# Mutating a minibinder against the FAD assembly factor SdhE

The target was the FAD assembly factor SdhE from Listeriaceae, and the binder was a helical protein of 84 residues.

Target sequence: MTDLEKMDERQKMMLWHMRDDYVHFRNLNDLTPSLYLLFDQLTDPQECLFSKYEKFTGKEKIQIIRAFTNWALEQEEME

Starting binder: SPSSKIVDSFLKKVENGEVTERDVIVVLKVVYEENEDKMSPEAKKLQEELAKLMFAILASEEEKKKKLIVEYANKMIELMKVLA

The predicted pose of the binder on its target:
Amino acid sequence: MTDLEKMDERQKMMLWHMRDDYVHFRNLNDLTPSLYLLFDQLTDPQECLFSKYEKFTGKEKIQIIRAFTNWALEQEEME
Amino acid sequence: SPSSKIVDSFLKKVENGEVTERDVIVVLKVVYEENEDKMSPEAKKLQEELAKLMFAILASEEEKKKKLIVEYANKMIELMKVLA
């Protein structure tokens, strides 16, 4: 059972925001900066996405990050 | 160089067990931004592997996170040798 299948609606909404931002970054950048730009948004208190991400528990955050990472790497392999 | 300075600082933090998630991102960002226009295929592969390890570190609980940070540090050293 994947992390995505285990996640609730709040976690899925967060995941979709992260995917949308990653696609935007990936349209403008290579893989590496696309990833660290997204990470900056999750860890910078001035970013809207940070405030949403920080409300999750540690376990919930891990599920979101693994689901995102697996998805992002699948996108890179399809190309 | 900025890359050498940030990598040296990062490695000292790994030795002392003081690495934060921000340290992991910042070291890669500085190295990537300084060298992005001069990366060989080998360097490009290494920095992409580092980016994937960065997210694996984020997605790991403390025991595994510590092991992955050491792996990340070793791969960063390898990248710096290729960039030299």
């Amino acid at each position: 059972m994947t992390d995505l299948e285990k996640m609730d609606e709040r976690q899925k909404m967060m995941l979709w925001h992260m995917r949308d931002d990653y696609v935007h970054f990936r349209n403008l950048n290579d893989l590496t900066p696309s990833l660290y730009l997204l990470f900056d948004q999750l860890t910078d208190p001035q970013e809207c996405l940070f405030s949403k991400y920080e409300k999750f528990t540690g376990k919930e955050k891990i599920q979101i990050i693994r689901a995102f990472t697996n998805w992002a790497l699948e996108q890179e392999e399809m190309e | 160089s900025p890359s050498s300075k940030i990598v040296d600082s990062f490695l000292k933090k790994v030795e002392n067990g003081e690495v934060t998630e921000r340290d992991v991102i910042v070291v890669l960002k500085v190295v990537y931004e300084e060298n992005e226009d001069k990366m060989s295929p080998e360097a490009k592969k290494l920095q992409e592997e580092l980016a994937k390890l960065m997210f694996a570190i984020l997605a790991s609980e403390e025991e595994k996170k510590k092991k992955l940070i050491v792996e990340y540090a070793n791969k960063m050293i390898e990248l710096m040798k290729v960039l030299a």

The site on the target was largely helical. One stretch, from D30 to D44, presented the hydrophobic side chains of L35, Y36 and F39 among polar and acidic neighbours, while a second ran from I62 to L73. The binder faced this surface with its second and third helices.

All structures and binding effects described here were computed, not measured. Each round mutated the incumbent, meaning the best design so far, and was judged against it.

## Round 1: M54->W

The M54->W variant was predicted to bind far less tightly than the starting design. Methionine, on helix 3, had rested against target L35 and Y36, whereas the tryptophan variant could not be placed reliably on the target. The rigid indole was perhaps too large for this space. M54 was retained.

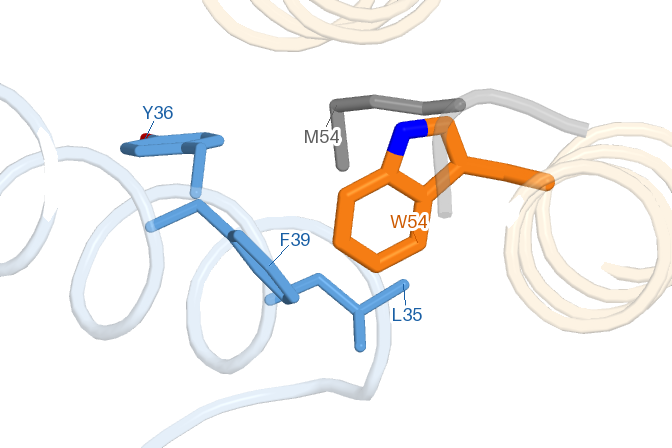
M54->W beside target L35, Y36 and F39, with the old side chain in gray, the new one in orange and target residues in blue. These views use one predicted model apiece and draw its polar contacts as dashes; a bond that most other predictions lack is treated as absent in the text.

## Round 2: I25->V

The I25->V variant bound far better, by prediction, and became the incumbent. Valine, on helix 2, touched target Y36 and F39 just as isoleucine had. Elsewhere, binder E21, A51 and F55 gained contacts with target F39, L35 and L38, respectively, while binder E33 lost its hydrogen bond to target Y36 and binder F55 left target T69. Removing one methyl group may have let the helices settle more comfortably.

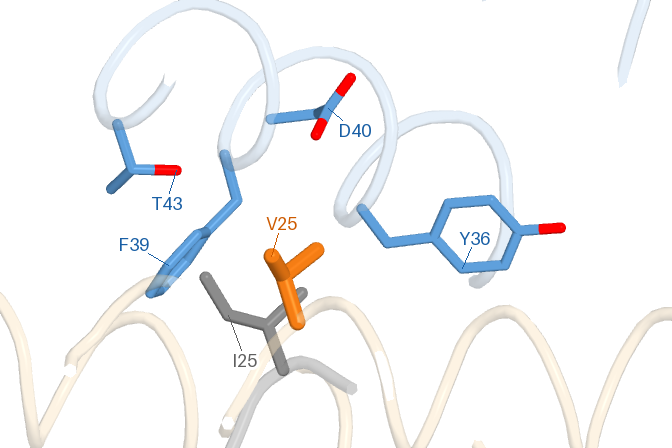
I25->V with target Y36, F39, D40 and T43.

## Round 3: A51->G

The predicted result of A51->G was a large impairment. Alanine had fitted against target T32 and L35, but glycine only grazed L35, and binder R22 lost its hydrogen bond to target T43. Glycine probably cost both packing and helical stability, so A51 stayed.

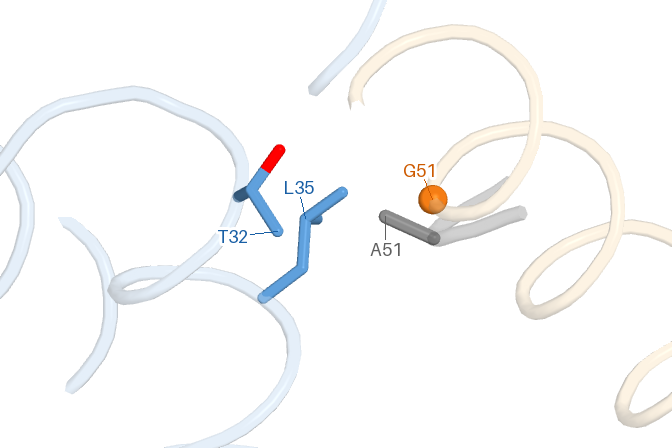
A51->G with target T32 and L35.

## Round 4: Q47->P and A59->G

Assessed for binding to the target, the variant with Q47->P and A59->G was computed to be stronger than the incumbent. Both positions lay on helix 3. Glutamine had packed against and hydrogen-bonded to target T32, which proline scarcely reached. Alanine had touched target I65, whereas glycine merely brushed I62, I65 and R66. Binder L28 also lost contact with target T32. These thinner contacts did not explain the gain, and neither mutation could be credited alone. Both were carried forward.

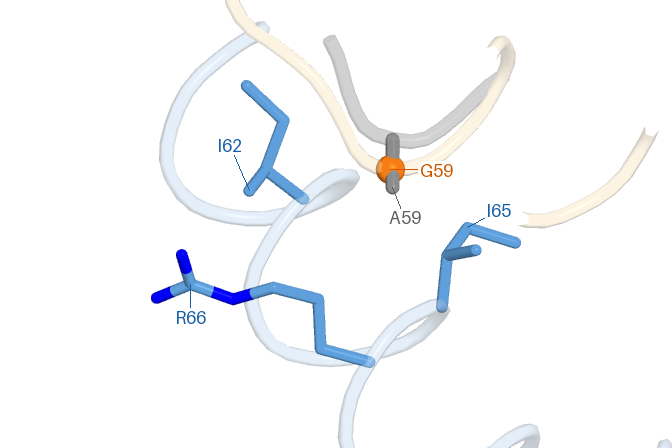
A59->G with target I62, I65 and R66.

## Round 5: L28->H

L28->H greatly weakened predicted binding and was dropped. Leucine, on helix 2, had leaned on target Y36. Histidine reached both T32 and Y36, but binder V25 lost its own contact with that tyrosine. The cost of partly burying a polar ring may have outweighed the extra reach.

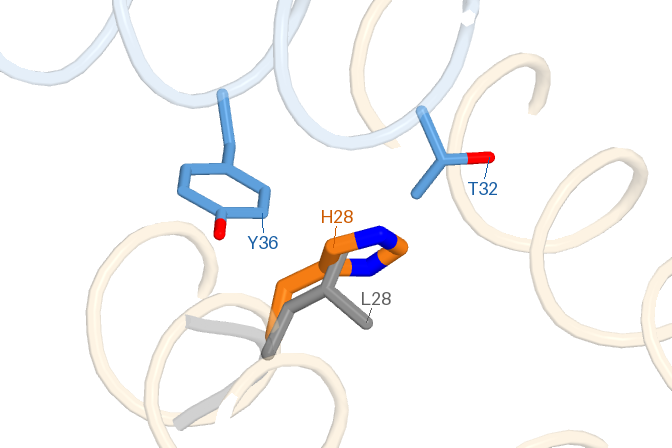
L28->H with target T32 and Y36.

## Round 6: L58->I

The calculations placed L58->I far below the incumbent, so leucine remained. Both isomers contacted target F39 and I65, although in the variant binder E36 lay near the like charge of target D30. That repulsion, or a poorer fit of beta-branched isoleucine in helix 3, may have contributed, but the local contacts gave no explanation.

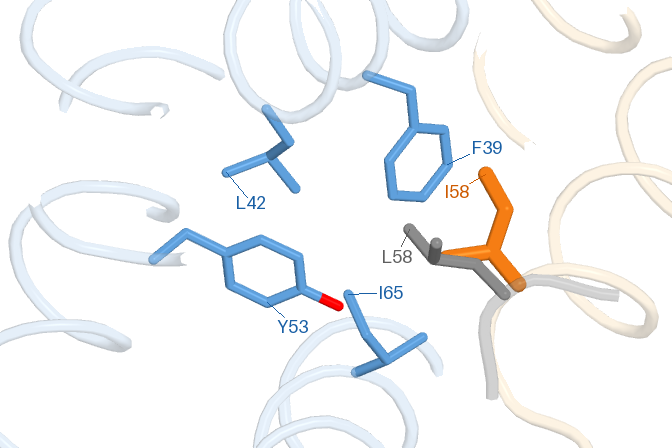
L58->I with target F39, L42, Y53 and I65.

## Round 7: A51->R and S60->T

The variant with A51->R and S60->T was expected to bind far less tightly, and neither mutation was kept. Binder A51 had nestled against target T32 and L35, while the loop residue S60 hardly met target I62. No dependable model of the new complex emerged. A long, charged arginine in alanine's space was the likelier cause, though it was not tested alone.

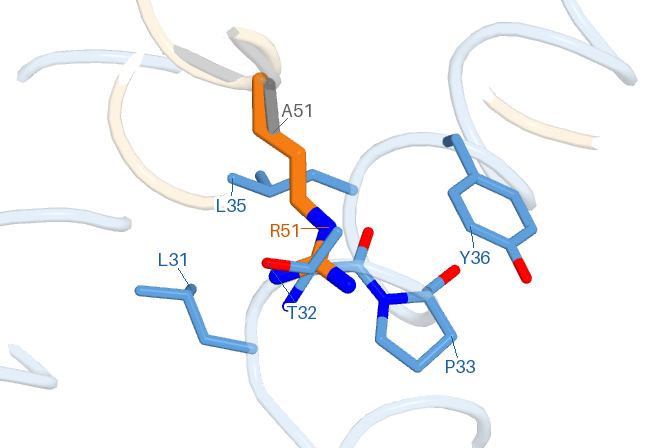
A51->R, with the variant laid onto the earlier design's pose, near target L31, T32, P33, L35 and Y36.

## Round 8: E48->D

The E48->D variant bound about equally well in the model. Aspartate, on helix 3, preserved glutamate's contact with target L31 and its backbone hydrogen bond to target T32. It added another hydrogen bond to that threonine, which binder L28 and P47 also engaged. The extra contacts brought no clear advantage, and E48 stayed.

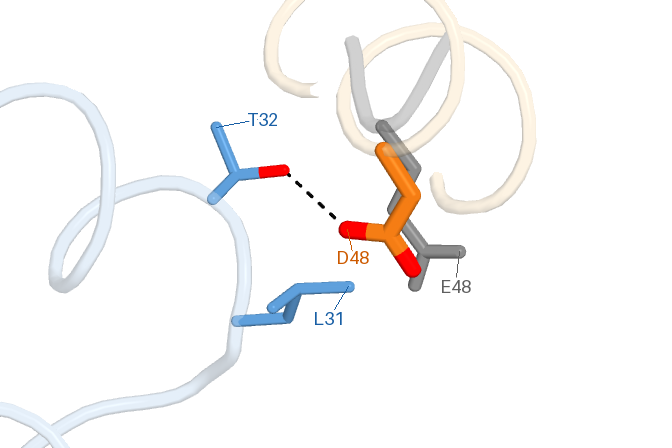
E48->D with target L31 and T32.

## Round 9: F55->M

For F55->M, the prediction was an improvement, and the variant became the incumbent. Phenylalanine, on helix 3, had contacted target L35, L38, F39, F68 and T69; methionine exchanged L38 for L73 and kept the rest. Binder E33 gained packing against target Y36 as binder V25 lost it, and binder R22 gave up a hydrogen bond to target T43. Removing the bulky ring plausibly eased the fit against this hydrophobic patch.

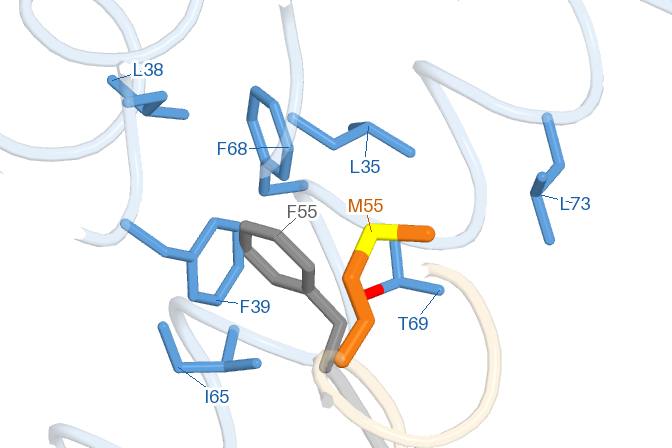
F55->M among target L35, L38, F39, F68, T69 and L73.

## Round 10: K29->I and M54->W

When K29->I and M54->W were assessed together, computed binding was far weaker, and both were discarded. Binder K29 had lain against target Y36 and formed a salt bridge with D40, while binder M54 had touched target L35, Y36 and F39. The variant had no convincing bound arrangement. Tryptophan alone had done similar damage in round 1, so the cost of losing the lysine remained unknown.

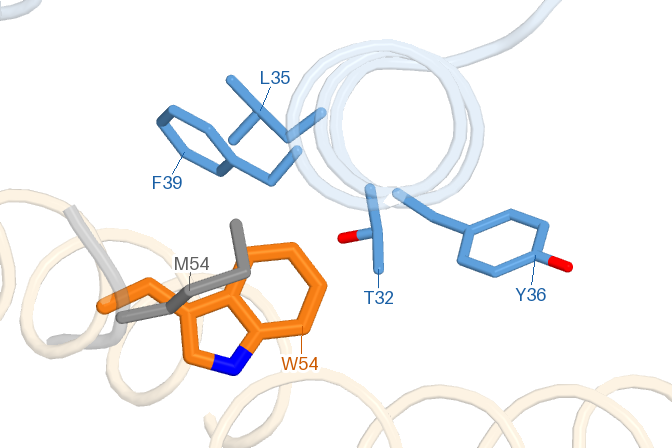
M54->W with target T32, L35, Y36 and F39.

## Round 11: V25->I

V25->I, a return to the starting residue, weakened modelled binding. Valine had contacted target F39 and D40, and isoleucine added Y36 and T43. Among other changes, binder A51 moved from target L35 to T32, and binder M55 lost target F68. As round 2 had suggested, the larger residue seemed to disturb packing elsewhere. V25 was retained.

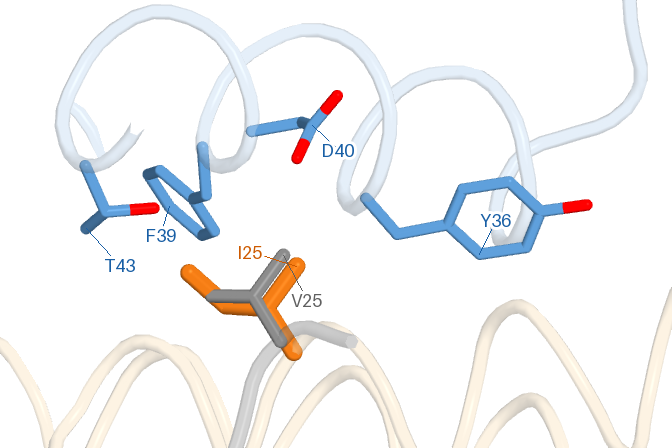
V25->I with target Y36, F39, D40 and T43.

## Round 12: Y32->H

Prediction put Y32->H roughly level with the incumbent, which was kept. Like tyrosine, histidine on helix 2 covered target T32, P33 and Y36. It added a hydrogen bond to Y36, while binder E33 lost one to the same residue and binder K52 parted from target L73. One flat ring apparently could stand in for another.

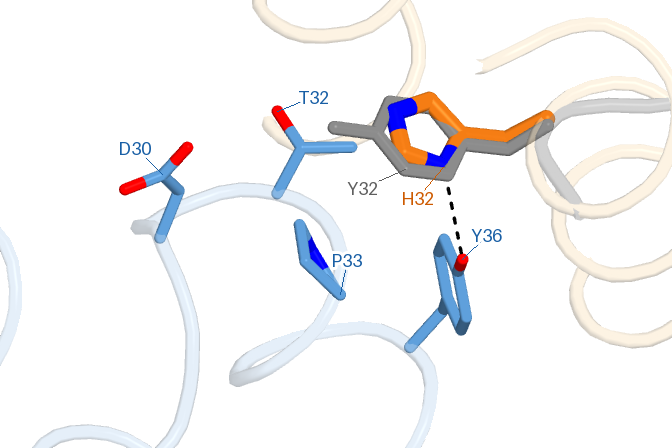
Y32->H with target D30, T32, P33 and Y36.

## Round 13: P47->A

The P47->A variant was expected to bind about as well as the incumbent. Neither residue made more than glancing contact with target T32, and the tie suggested that the gain in round 4 had not required proline specifically. P47 remained.

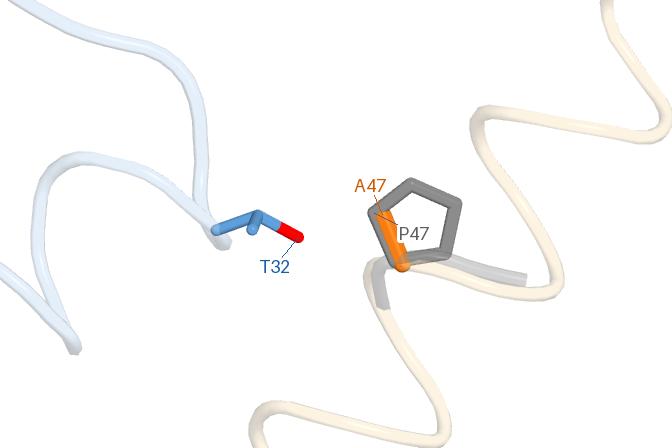
P47->A with target T32.

## Round 14: Y32->K

The Y32->K variant bound worse, according to the model, and was set aside. Lysine kept tyrosine's contact with target Y36 but not those with T32 and P33. Binder E33, E48 and A51 also lost interactions with target Y36, L31 and L35, respectively. A flexible chain seemed unable to cover the surface that either ring had spanned.

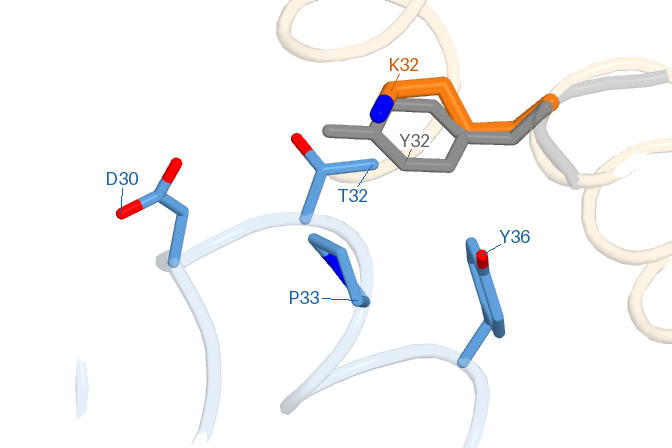
Y32->K with target D30, T32, P33 and Y36.

## Round 15: M55->A

For M55->A, the forecast was little change, and M55 stayed. Alanine retained target F39 and T69 but gave up L35, F68 and L73, while binder V25 and A51 gained target Y36 and T32, respectively. This suggested that round 9 owed more to removing phenylalanine than to methionine's particular contacts.

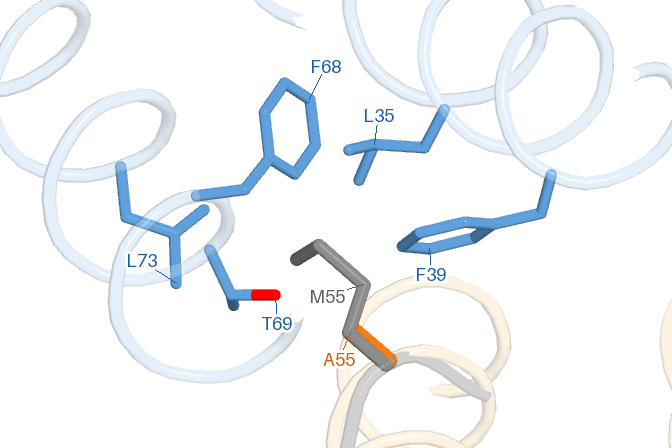
M55->A with target L35, F39, F68, T69 and L73.

## Round 16: R22->F

On assessment, R22->F gave far weaker predicted binding and was rejected. Arginine, on helix 2, had formed a salt bridge with target D40 and touched T43 and D44. Phenylalanine found no lasting partner, and the binder shifted. New backbone hydrogen bonds appeared, but binder V25 lost target D40, and binder Y32 and E33 lost interactions with target Y36. The positive charge had probably helped to anchor the helix at this acidic edge.

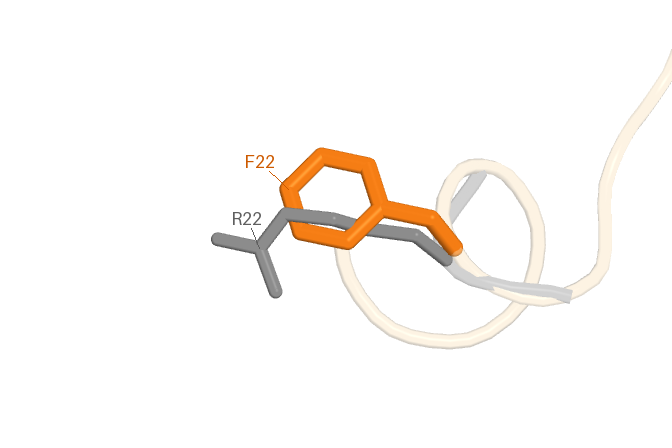
R22->F, with the old binder laid onto the new pose and no target residue close enough to be drawn.

## The design with I25->V, Q47->P, F55->M and A59->G

The best design overall was the incumbent from round 9. It was predicted to bind far better than the start, and its interface was modelled with confidence.

Final binder: SPSSKIVDSFLKKVENGEVTERDVVVVLKVVYEENEDKMSPEAKKLPEELAKLMMAILGSEEEKKKKLIVEYANKMIELMKVLA

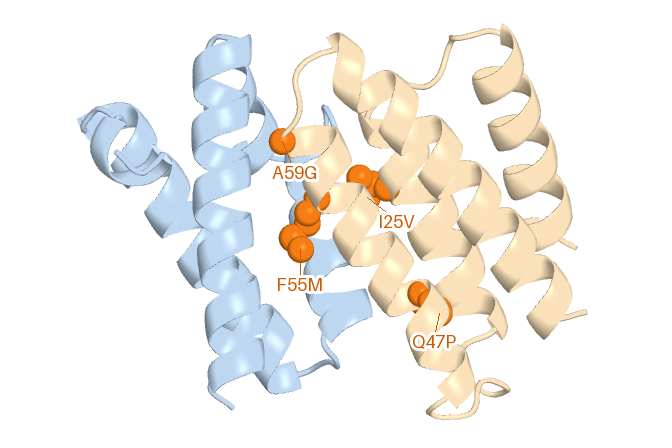
The whole final complex, with the target in pale blue, the binder in pale orange and side chains that differ from the start as orange spheres.

Against this target, the predictions favored a hydrophobic core of modest side chains over target L35, Y36 and F39. On the binder, that meant valine at 25, leucine at 28 and 58, alanine at 51, methionine at 54, and methionine or alanine at 55. Around the core, they favored a ring at binder position 32, either tyrosine or histidine, and arginine at 22 to pair with target D40, which binder K29 also engaged. Binder positions 47 and 48 tolerated alanine and aspartate, respectively, while glycine at 59 was supported only alongside the change at 47.

The predictions argued against extra bulk at binder positions 25, 54 and 55, glycine and probably arginine at 51, histidine at 28, lysine at 32, isoleucine at 58 and phenylalanine at 22. Overall, they appeared to reward a comfortable fit more than additional contacts.